Editing a minibinder against 1,2-phenylacetyl-CoA epoxidase, subunit D

The target was 1,2-phenylacetyl-CoA epoxidase, subunit D: MPAESELVDALKEVIDPELMVNIVDLGLVYEVTPPTEEGGEAKVSMTLTSPACPAGPQIMQNAKAAVERVEGVGECDVTLTMDPPWSPERMTEDARDQLGIF

The starting minibinder was: SRRRNLARLDILFRVYEIKVERGEGRREFERVKRRLIRVLRELAREEGDEEFGEEGLRELERRMEEVLRRN

This is the structural model for those sequences.
Amino acid sequence: MPAESELVDALKEVIDPELMVNIVDLGLVYEVTPPTEEGGEAKVSMTLTSPACPAGPQIMQNAKAAVERVEGVGECDVTLTMDPPWSPERMTEDARDQLGIF
Amino acid sequence: SRRRNLARLDILFRVYEIKVERGEGRREFERVKRRLIRVLRELAREEGDEEFGEEGLRELERRMEEVLRRN
């Protein structure tokens, strides 16, 4: 069965198309739950930088696909939450450097 | 791209709002303000549109003053 870290690594392939930074470094991924059995369901709880983000549906679809490509994952359920709301403080230093903000 | 640059400015403005709302000292939100203005000017130069930068700066200043007024 895949470890949580393998799912997180897969999620780093998912790019926010507005910012061109991966969703893990942007601090958009809140929880990742691996499947409890081989081929089971993974769960991802995530947010968006803005409630009105036009790329939201695409990002969520890409996150689902990325996790489902991990060996041992059957399906991935991606849930959007605004609780807590996203904050720029959640970004890693690398994301801040890529965006030219501190 | 213009869309990416606008998204970056939106994030920086949200940082400014948060610092003002939290009552962080004047030096802290002024530091963020200066960064925001610098990024706007850099982006205007990259777009080759100085009029965009001047209009953008005036609009940004209006929005920042409104945030201060509310808090």
């Amino acid at each position: 069965m895949p470890a949580e870290s393998e799912l997180v690594d897969a999620l780093k392939e998912v790019i926010d198309p507005e910012l061109m930074v991966n969703i893990v470094d942007l601090g958009l991924v809140y929880e990742v739950t691996p499947p409890t059995e081989e081929g089971g369901e993974a769960k991802v709880s995530m947010t968006l930088t803005s409630p009105a983000c036009p790329a939201g549906p695409q990002i969520m679809q890409n996150a689902k696909a990325a996790v489902e490509r991990v060996e041992g994952v059957g399906e991935c359920d991606v849930t959007l939450t605004m609780d807590p709301p996203w904050s720029p403080e959640r970004m890693t230093e690398d994301a801040r450097d890529q965006l030219g903000i501190f | 791209s213009r869309r990416r640059n606008l998204a970056r400015l939106d994030i920086l403005f949200r940082v400014y709002e948060i610092k003002v709302e939290r009552g962080e000292g004047r030096r802290e939100f002024e530091r963020v303000k200066r960064r925001l203005i610098r990024v706007l000017r850099e982006l205007a130069r990259e777009e080759g549109d100085e009029e965009f930068g001047e209009e953008g700066l005036r609009e940004l200043e209006r929005r920042m003053e409104e945030v201060l007024r509310r808090n």

All structures and binding outcomes described here were predicted by computation, and none was measured.

Variant 1 changed binder Phe52 to Met and Gly53 to Tyr, and it ranked about level with the starting design. Both positions lay in helix 3, and neither held a steady contact with the target before or after the edits. The starting design remained the baseline.

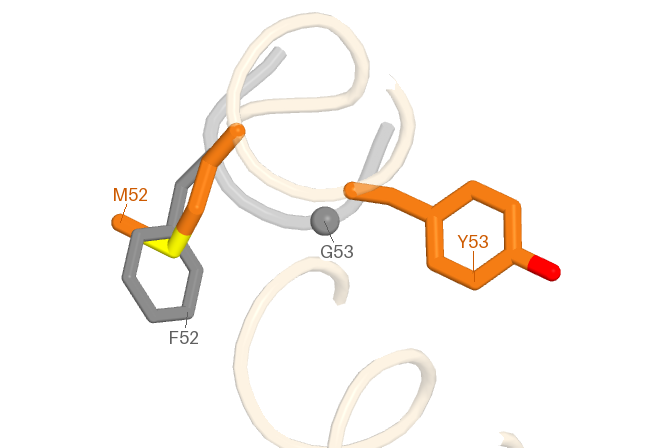
Binder Phe52 to Met and Gly53 to Tyr, with old side chains gray and new ones orange; target residues, blue in close-ups, are too distant to appear here. In every panel, a dashed line is a polar contact in that particular model; the text follows the consensus of the predictions, so the two can differ.

Variant 2 combined Arg14 to Gln, Leu40 to His and Phe52 to Met in the binder, and came out far ahead in the prediction. In helix 1, Arg14 had made no steady contact, whereas Gln14 hydrogen-bonded to the backbone of target Thr49 and lay against target Trp86 and Pro88. A shorter, neutral amide plausibly suited this mix of backbone and nonpolar rings. Binder His40, in helix 2, and Met52 did not engage the target, which pointed toward Gln14, although the edit was not isolated. Binder Arg8, Ile18 and Arg35 also gained contacts. All three edits were carried into the new baseline.

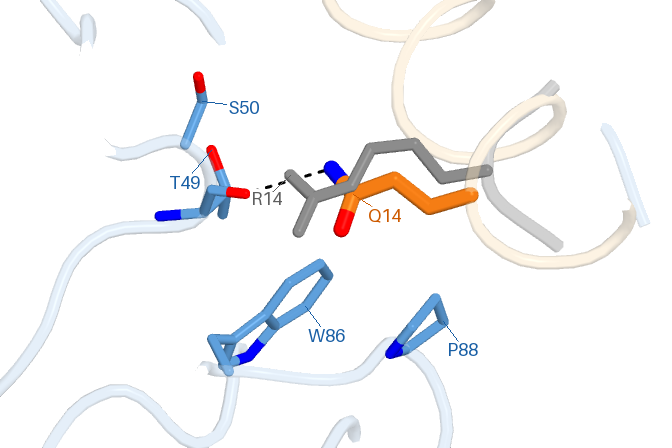
Binder Arg14 to Gln, with target Thr49, Ser50, Trp86 and Pro88.

With binder Gly53 to Tyr, Glu59 to Tyr and Leu60 to Phe, variant 3 ranked worse than the baseline. None of these helix 3 positions held the target with either side chain. Elsewhere, binder Val39 lost target Ile101 while binder Val15 reached target Phe102. The contacts gave no clear explanation, and the edits were dropped.

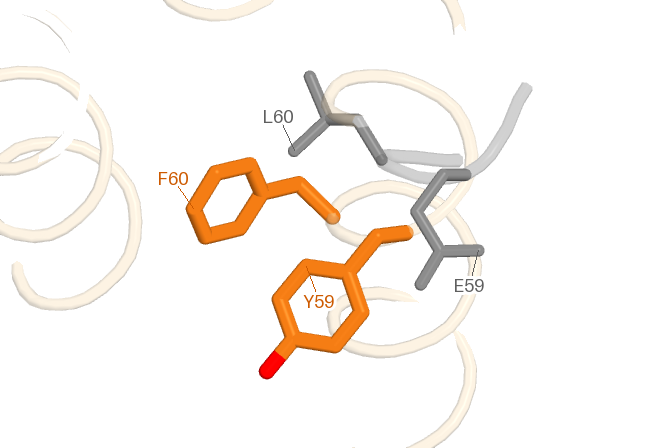
Binder Glu59 to Tyr and Leu60 to Phe, with no target residue near enough to draw.

Variant 4 carried binder Ile18 to Leu, Arg35 to Glu and Met52 to Phe, and fell behind in the prediction. Leu18 rested against target Glu89 in place of target Ser87 and Pro88. In helix 2, Arg35 had hydrogen-bonded to the backbone of target Ile101 and Phe102, but Glu35, whose charged side chain cannot donate such bonds, only grazed target Gly100. Binder position 52 stayed out of contact, and binder Arg8 and Ile11 lost some packing. Any of these losses could have contributed, and the baseline stood.

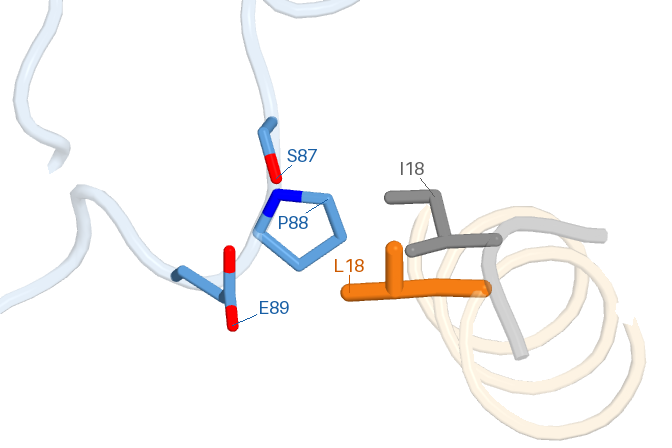
Binder Ile18 to Leu, beside target Ser87, Pro88 and Glu89.

In variant 5, binder Arg3 to Asp, Ala7 to Val and Val39 to Glu gave a far worse ranking. The binder could no longer be placed reliably on the target. In the baseline, Arg3 formed a salt bridge with target Glu18, Ala7 sat against target Leu19, and Val39 met target Ile101. Charge repulsion, crowding and an acid beside a nonpolar side chain were all possible causes. None of the edits was kept.

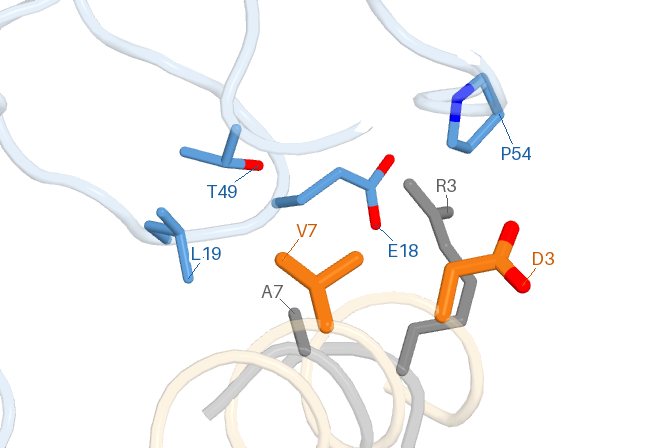
Binder Ala7 to Val and Arg3 to Asp, with target Glu18, Leu19, Thr49 and Pro54.

Variant 6, binder Ile11 to Tyr and Leu12 to Ile, came out far behind in the prediction and was discarded. Its bound arrangement was uncertain. Ile11 had nestled among target Leu19, Trp86 and Pro88, while Leu12 had touched target Phe102. A large ring with a polar hydroxyl may have fitted poorly in that hydrophobic patch, though the neighbouring edit could also have mattered.

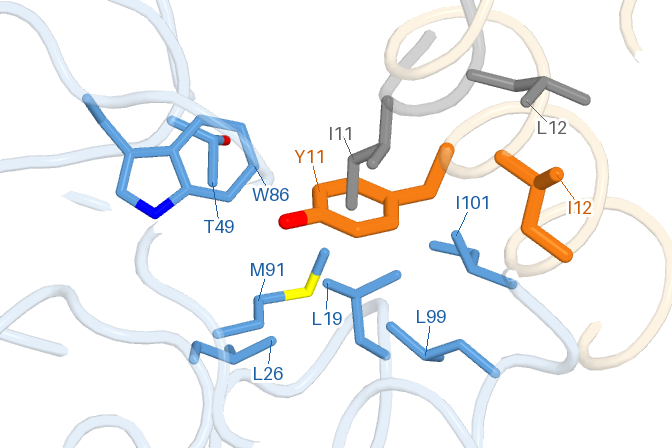
Binder Ile11 to Tyr and Leu12 to Ile, among target residues including Leu19, Trp86, Met91 and Ile101.

Binder Asp10 to Thr and Glu59 to Tyr made up variant 7, which ranked far worse. No dependable model of the complex emerged. Asp10, in helix 1, had only brushed target Ser50, and Glu59 had no steady partner, so the old contacts did not explain so large a drop. The baseline was unchanged.

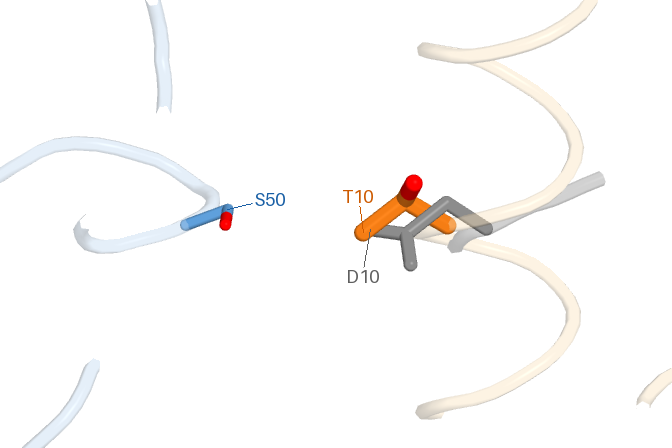
Binder Asp10 to Thr, next to target Ser50.

Variant 8 changed binder Ala7 to Met, Val15 to Glu and Arg35 to Tyr, and the prediction put it far behind. Met7 kept target Leu19 and added target Glu18, while Glu15 kept target Pro88 and formed a salt bridge with target Arg96. Tyr35 bonded to the backbone of target Gly100, giving up the arginine's hold on target Ile101 and Phe102. Binder Gln14 lost target Trp86, and target Ile101 exchanged binder Arg8 and Val39 for binder Ile11. The new contacts apparently did not make up for the disturbed ones, and the edits were set aside.

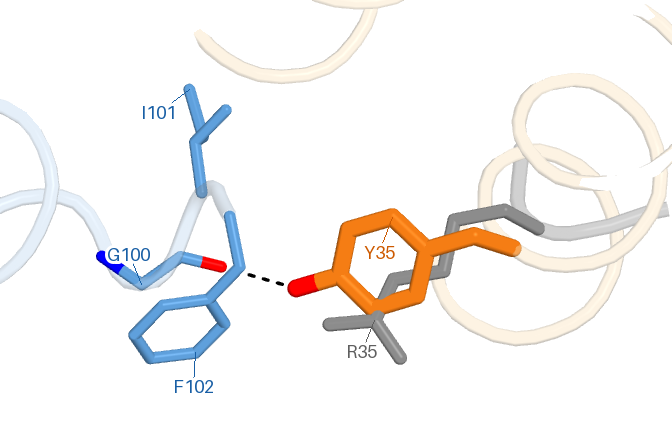
Binder Arg35 to Tyr, with target Gly100, Ile101 and Phe102.

Variant 9 paired binder Ile18 to Leu with Glu59 to Tyr and ranked about the same as the baseline, which stayed in place. Leu18 again moved from target Ser87 and Pro88 to target Glu89, and Tyr59 found no lasting contact. Gains and losses elsewhere along binder helix 1 may have cancelled out.

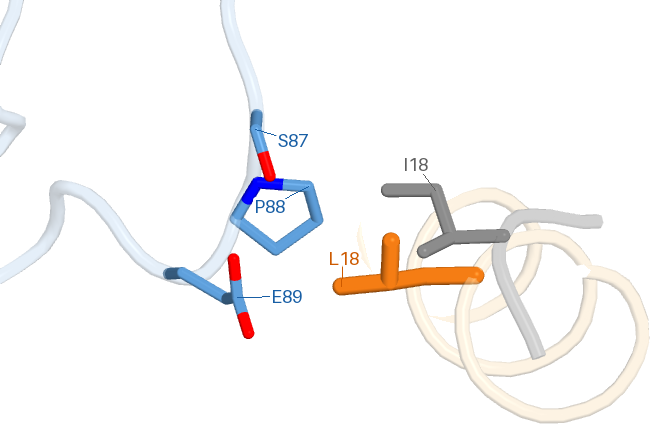
Binder Ile18 to Leu, shown with target Ser87, Pro88 and Glu89.

For variant 10, the binder edits were Arg3 to Val, Ala7 to Leu and Arg35 to Glu, and the ranking was far worse. The binder's position on the target became uncertain. The edits removed the side chains that had paired with target Glu18 and bonded to the backbone of target Ile101 and Phe102, and added bulk beside target Leu19. Each enlargement of binder Ala7 had accompanied a large drop, suggesting limited room, but always alongside other edits. The baseline was retained.

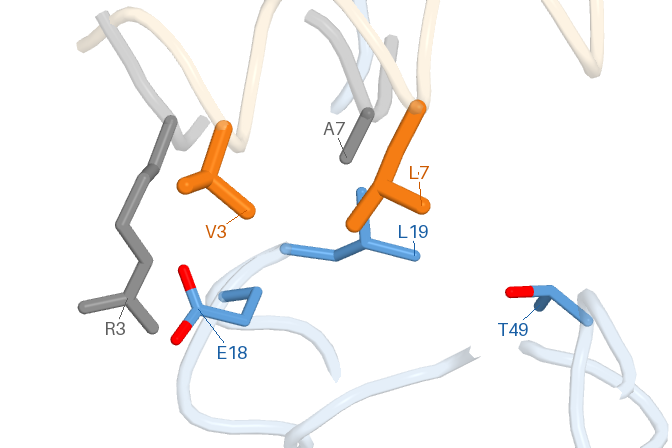
Binder Ala7 to Leu and Arg3 to Val, with target Glu18, Leu19 and Thr49.

Variant 11 introduced binder Arg3 to Lys, Asp10 to Asn and Ile18 to Arg, and came out behind in the prediction. Lys3 kept the positive charge but lost the salt bridge to target Glu18, and Asn10 only skimmed target Thr49 and Ser50. Arg18 lay along target Pro88 and made a salt bridge with target Glu89. Meanwhile binder Arg4 lost its bond to the backbone of target Leu19, and binder Arg8 its packing against target Leu99 and Ile101. The new charge pair seemed insufficient compensation, and nothing was carried forward.

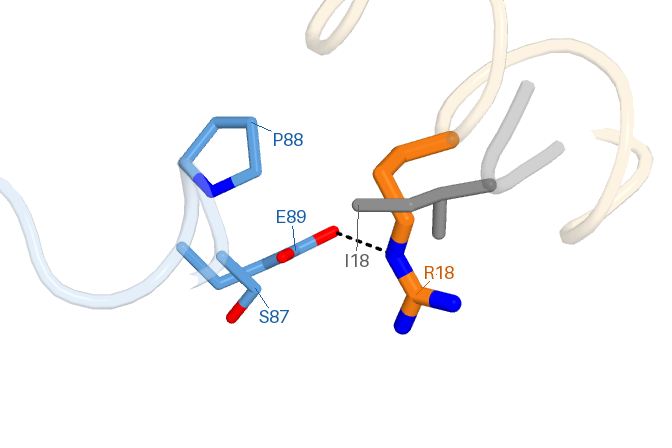
Binder Ile18 to Arg, beside target Ser87, Pro88 and Glu89.

With binder Arg3 to Asn, Arg4 to Asn and Gln14 to Val, variant 12 ranked far worse and was dropped. It gave no trustworthy bound structure. Asn3 could not form the salt bridge to target Glu18, and Asn4 was probably too short to bond to the backbone of target Leu19 and Gln98 as arginine had. The Val14 side chain had no polar group to offer target Thr49. Their separate effects could not be told apart.

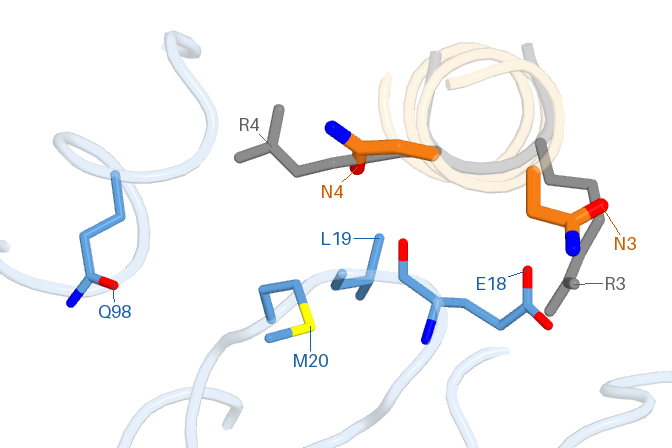
Binder Arg4 to Asn and Arg3 to Asn, with target Glu18, Leu19, Met20 and Gln98.

Variant 13 combined binder Asp10 to Thr, Gly53 to Tyr and Glu59 to Tyr, and moved ahead in the prediction. Where Asp10 had grazed target Ser50, Thr10 packed against target Thr49. The two helix 3 positions, previously out of contact, now reached the target: Tyr59 lay against target Pro51 and Met82, good nonpolar partners for a ring, and Tyr53 lightly touched target Ala52 and Pro54. Binder Arg3, Ile11 and Val15 gained contacts, while binder Arg4 and Arg8 lost some.

Only Tyr53 separated this design from variant 7, so it made the difference in this setting. Yet it had brought no gain in variants 1 and 3, which lacked Thr10, suggesting that the edits worked together to seat helix 3. All three entered the baseline.

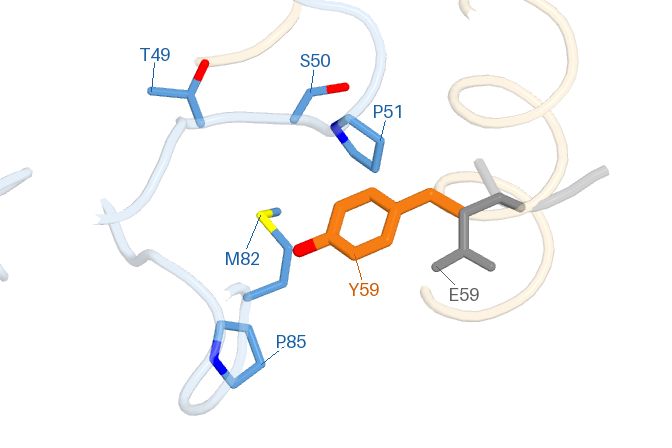
Binder Glu59 to Tyr, with the old binder laid onto the new pose, near target Thr49, Ser50, Pro51, Met82 and Pro85.

In variant 14, binder Thr10 to Ala, Met52 to His and Arg63 to Leu left the design far behind in the prediction. Ala10 lost the packing against target Thr49. Met52 had by now settled across target Ala52, Cys53 and Pro54, whereas His52 held only the alanine, despite adding a hydrogen bond to its backbone. Leu63 lost the arginine's faint contact with target Pro85 and Trp86, and binder Glu55 left target Pro51. Thinner packing along the target loop from Thr49 to Pro54 was a likely cause. The baseline stood.

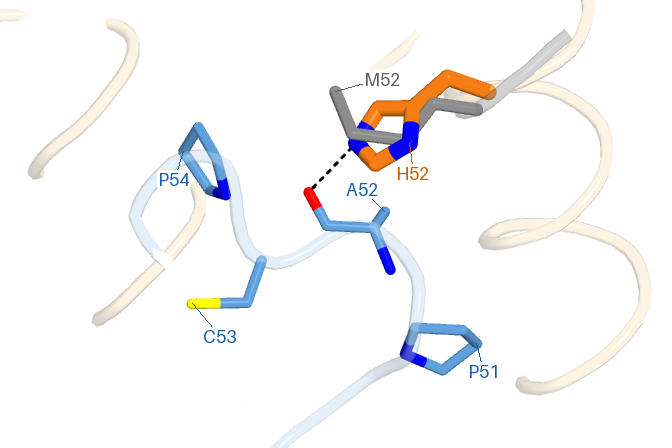
Binder Met52 to His, with target Pro51, Ala52, Cys53 and Pro54.

Variant 15, binder Ile18 to Leu and Arg63 to Leu, ranked better and became the baseline. Leu18 met target Pro88 and Glu89, just as Ile18 had in the preceding baseline. In helix 3, Leu63 turned a glancing contact into packing against target Pro85, whose ring suits a hydrophobic neighbour. Binder Tyr53 settled onto target Ala52 and binder Tyr59 added target Ser50, while binder Val15 lost target Phe102. Closer seating of helix 3 may have explained the gain, but neither edit was isolated, and Leu63 had found no partner in variant 14.

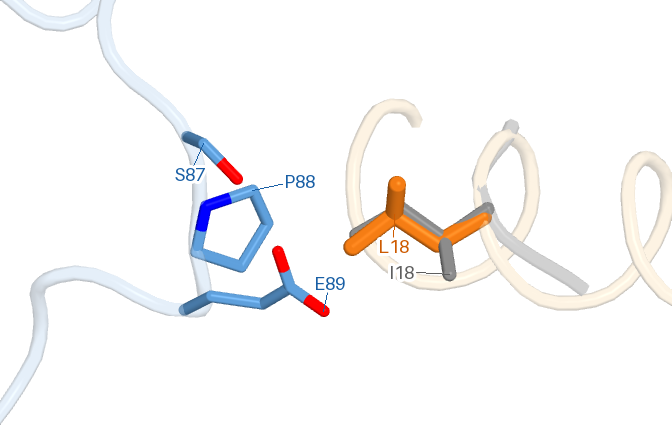
Binder Ile18 to Leu, alongside target Ser87, Pro88 and Glu89.

Binder Arg3 to Tyr and Met52 to Gly gave variant 16, which ranked far worse. Tyr3 kept the arginine's packing against target Glu18 and Pro54, though without its charge. Gly52 scarcely reached target Ala52, where methionine had covered both that residue and target Pro54. Binder Tyr53 and Glu55 also lost their packing on this loop. Glycine removes a side chain and tends to loosen helices, so it was a plausible cause, but Tyr3 could not be excluded. Neither edit was kept.

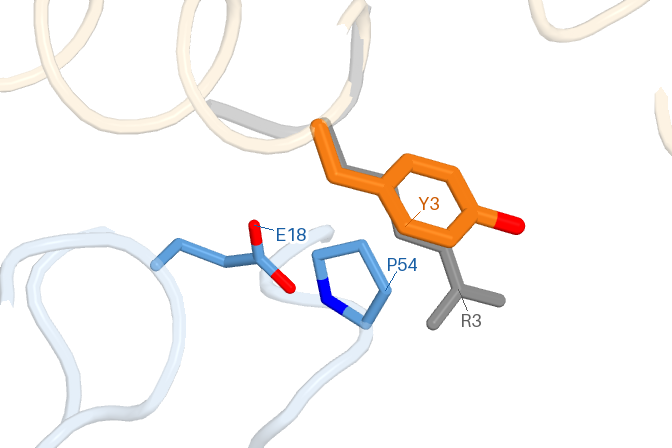
Binder Arg3 to Tyr, with target Glu18 and Pro54.

Variant 17 changed binder Ser1 to Tyr, Lys19 to Phe and Tyr59 to Phe, and came out far behind in the prediction. The complex could not be modelled with confidence. Ser1, at the start of the chain, had just brushed target Glu18, as Lys19 in helix 1 had target Phe102. Tyr59 had lain against target Ser50, Pro51 and Met82. Its hydroxyl may have mattered, or the added rings may have interfered, and the contacts did not settle which. The edits were discarded.

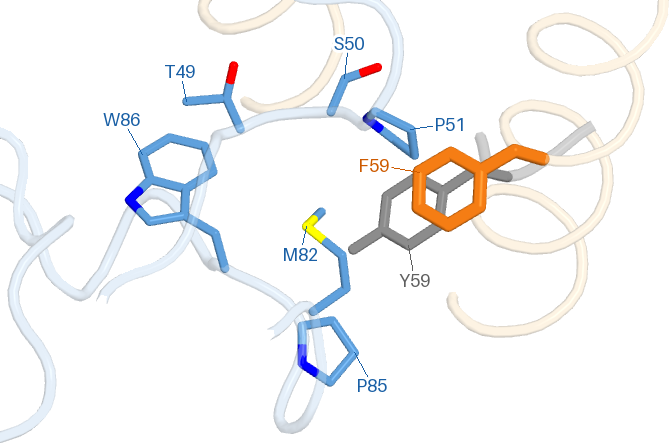
Binder Tyr59 to Phe, with the variant laid onto the earlier design's pose, near target residues including Ser50, Pro51 and Met82.

Variant 18 carried binder Arg3 to Tyr, Arg22 to Glu and His40 to Phe, and ranked far worse, leaving the baseline as it was. Its placement on the target was unreliable. Arg22, in helix 1, had formed a salt bridge with target Glu89, so the reversed charge may have been repelled. Arg3 had lain against target Glu18 and Pro54, and His40 had grazed target Ala52, so those edits could have shared in the loss.

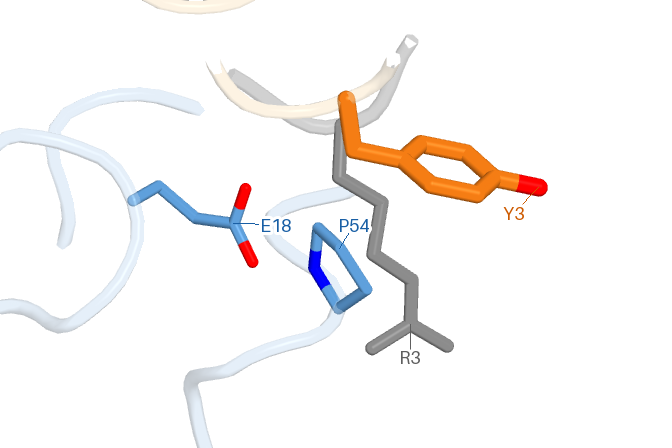
Binder Arg3 to Tyr, beside target Glu18 and Pro54.

The best design overall was variant 15, which ranked far better than the start and had a confidently predicted interface. It carried binder Asp10 to Thr, Arg14 to Gln, Ile18 to Leu, Leu40 to His, Phe52 to Met, Gly53 to Tyr, Glu59 to Tyr and Arg63 to Leu.

Its sequence was: SRRRNLARLTILFQVYELKVERGEGRREFERVKRRLIRVHRELAREEGDEEMYEEGLRYLERLMEEVLRRN

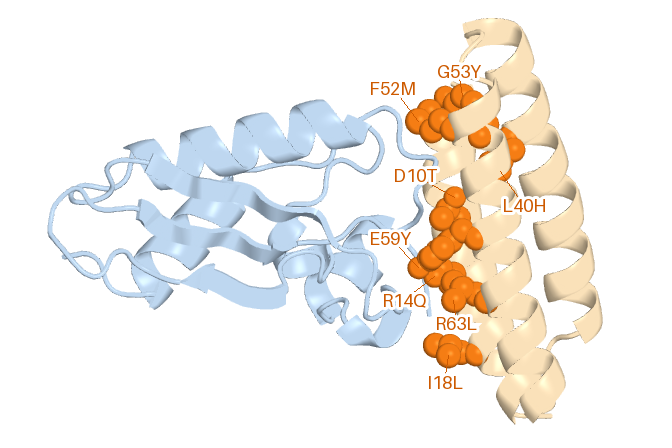
The whole final complex, with the target pale blue, the binder pale orange and the side chains that differ from the start as orange spheres.

Against this target, the predictions favored a binder that laid two helices across proline-rich loops. Helix 1 carried the centre of the interface, with a small Ala7 against target Leu19, an aliphatic Ile11 among target Leu19, Trp86, Met91 and Ile101, and nonpolar Val15 and Leu18 at target Pro88. Neutral polar side chains suited target Thr49, with binder Thr10 packing against it and binder Gln14 bonding to its backbone. Arginines lined the edges: binder Arg3 by target Glu18, binder Arg8 at the backbone of target Leu99, and binder Arg22 paired with target Glu89. On helix 3, the favored set was hydrophobic and aromatic, with Met52, Tyr53 and Tyr59 covering target Ser50, Pro51, Ala52, Pro54 and Met82, and Leu63 on target Pro85.

The predictions disfavored designs with acids at binder positions 3, 15, 22, 35 or 39, extra bulk at 7 or 11, or the loss of Arg3, Gln14 or an engaged Met52 or Tyr59. These preferences all came from edits made in groups, and context mattered: binder Thr10, Tyr53 and Tyr59 came out ahead only when all three were present.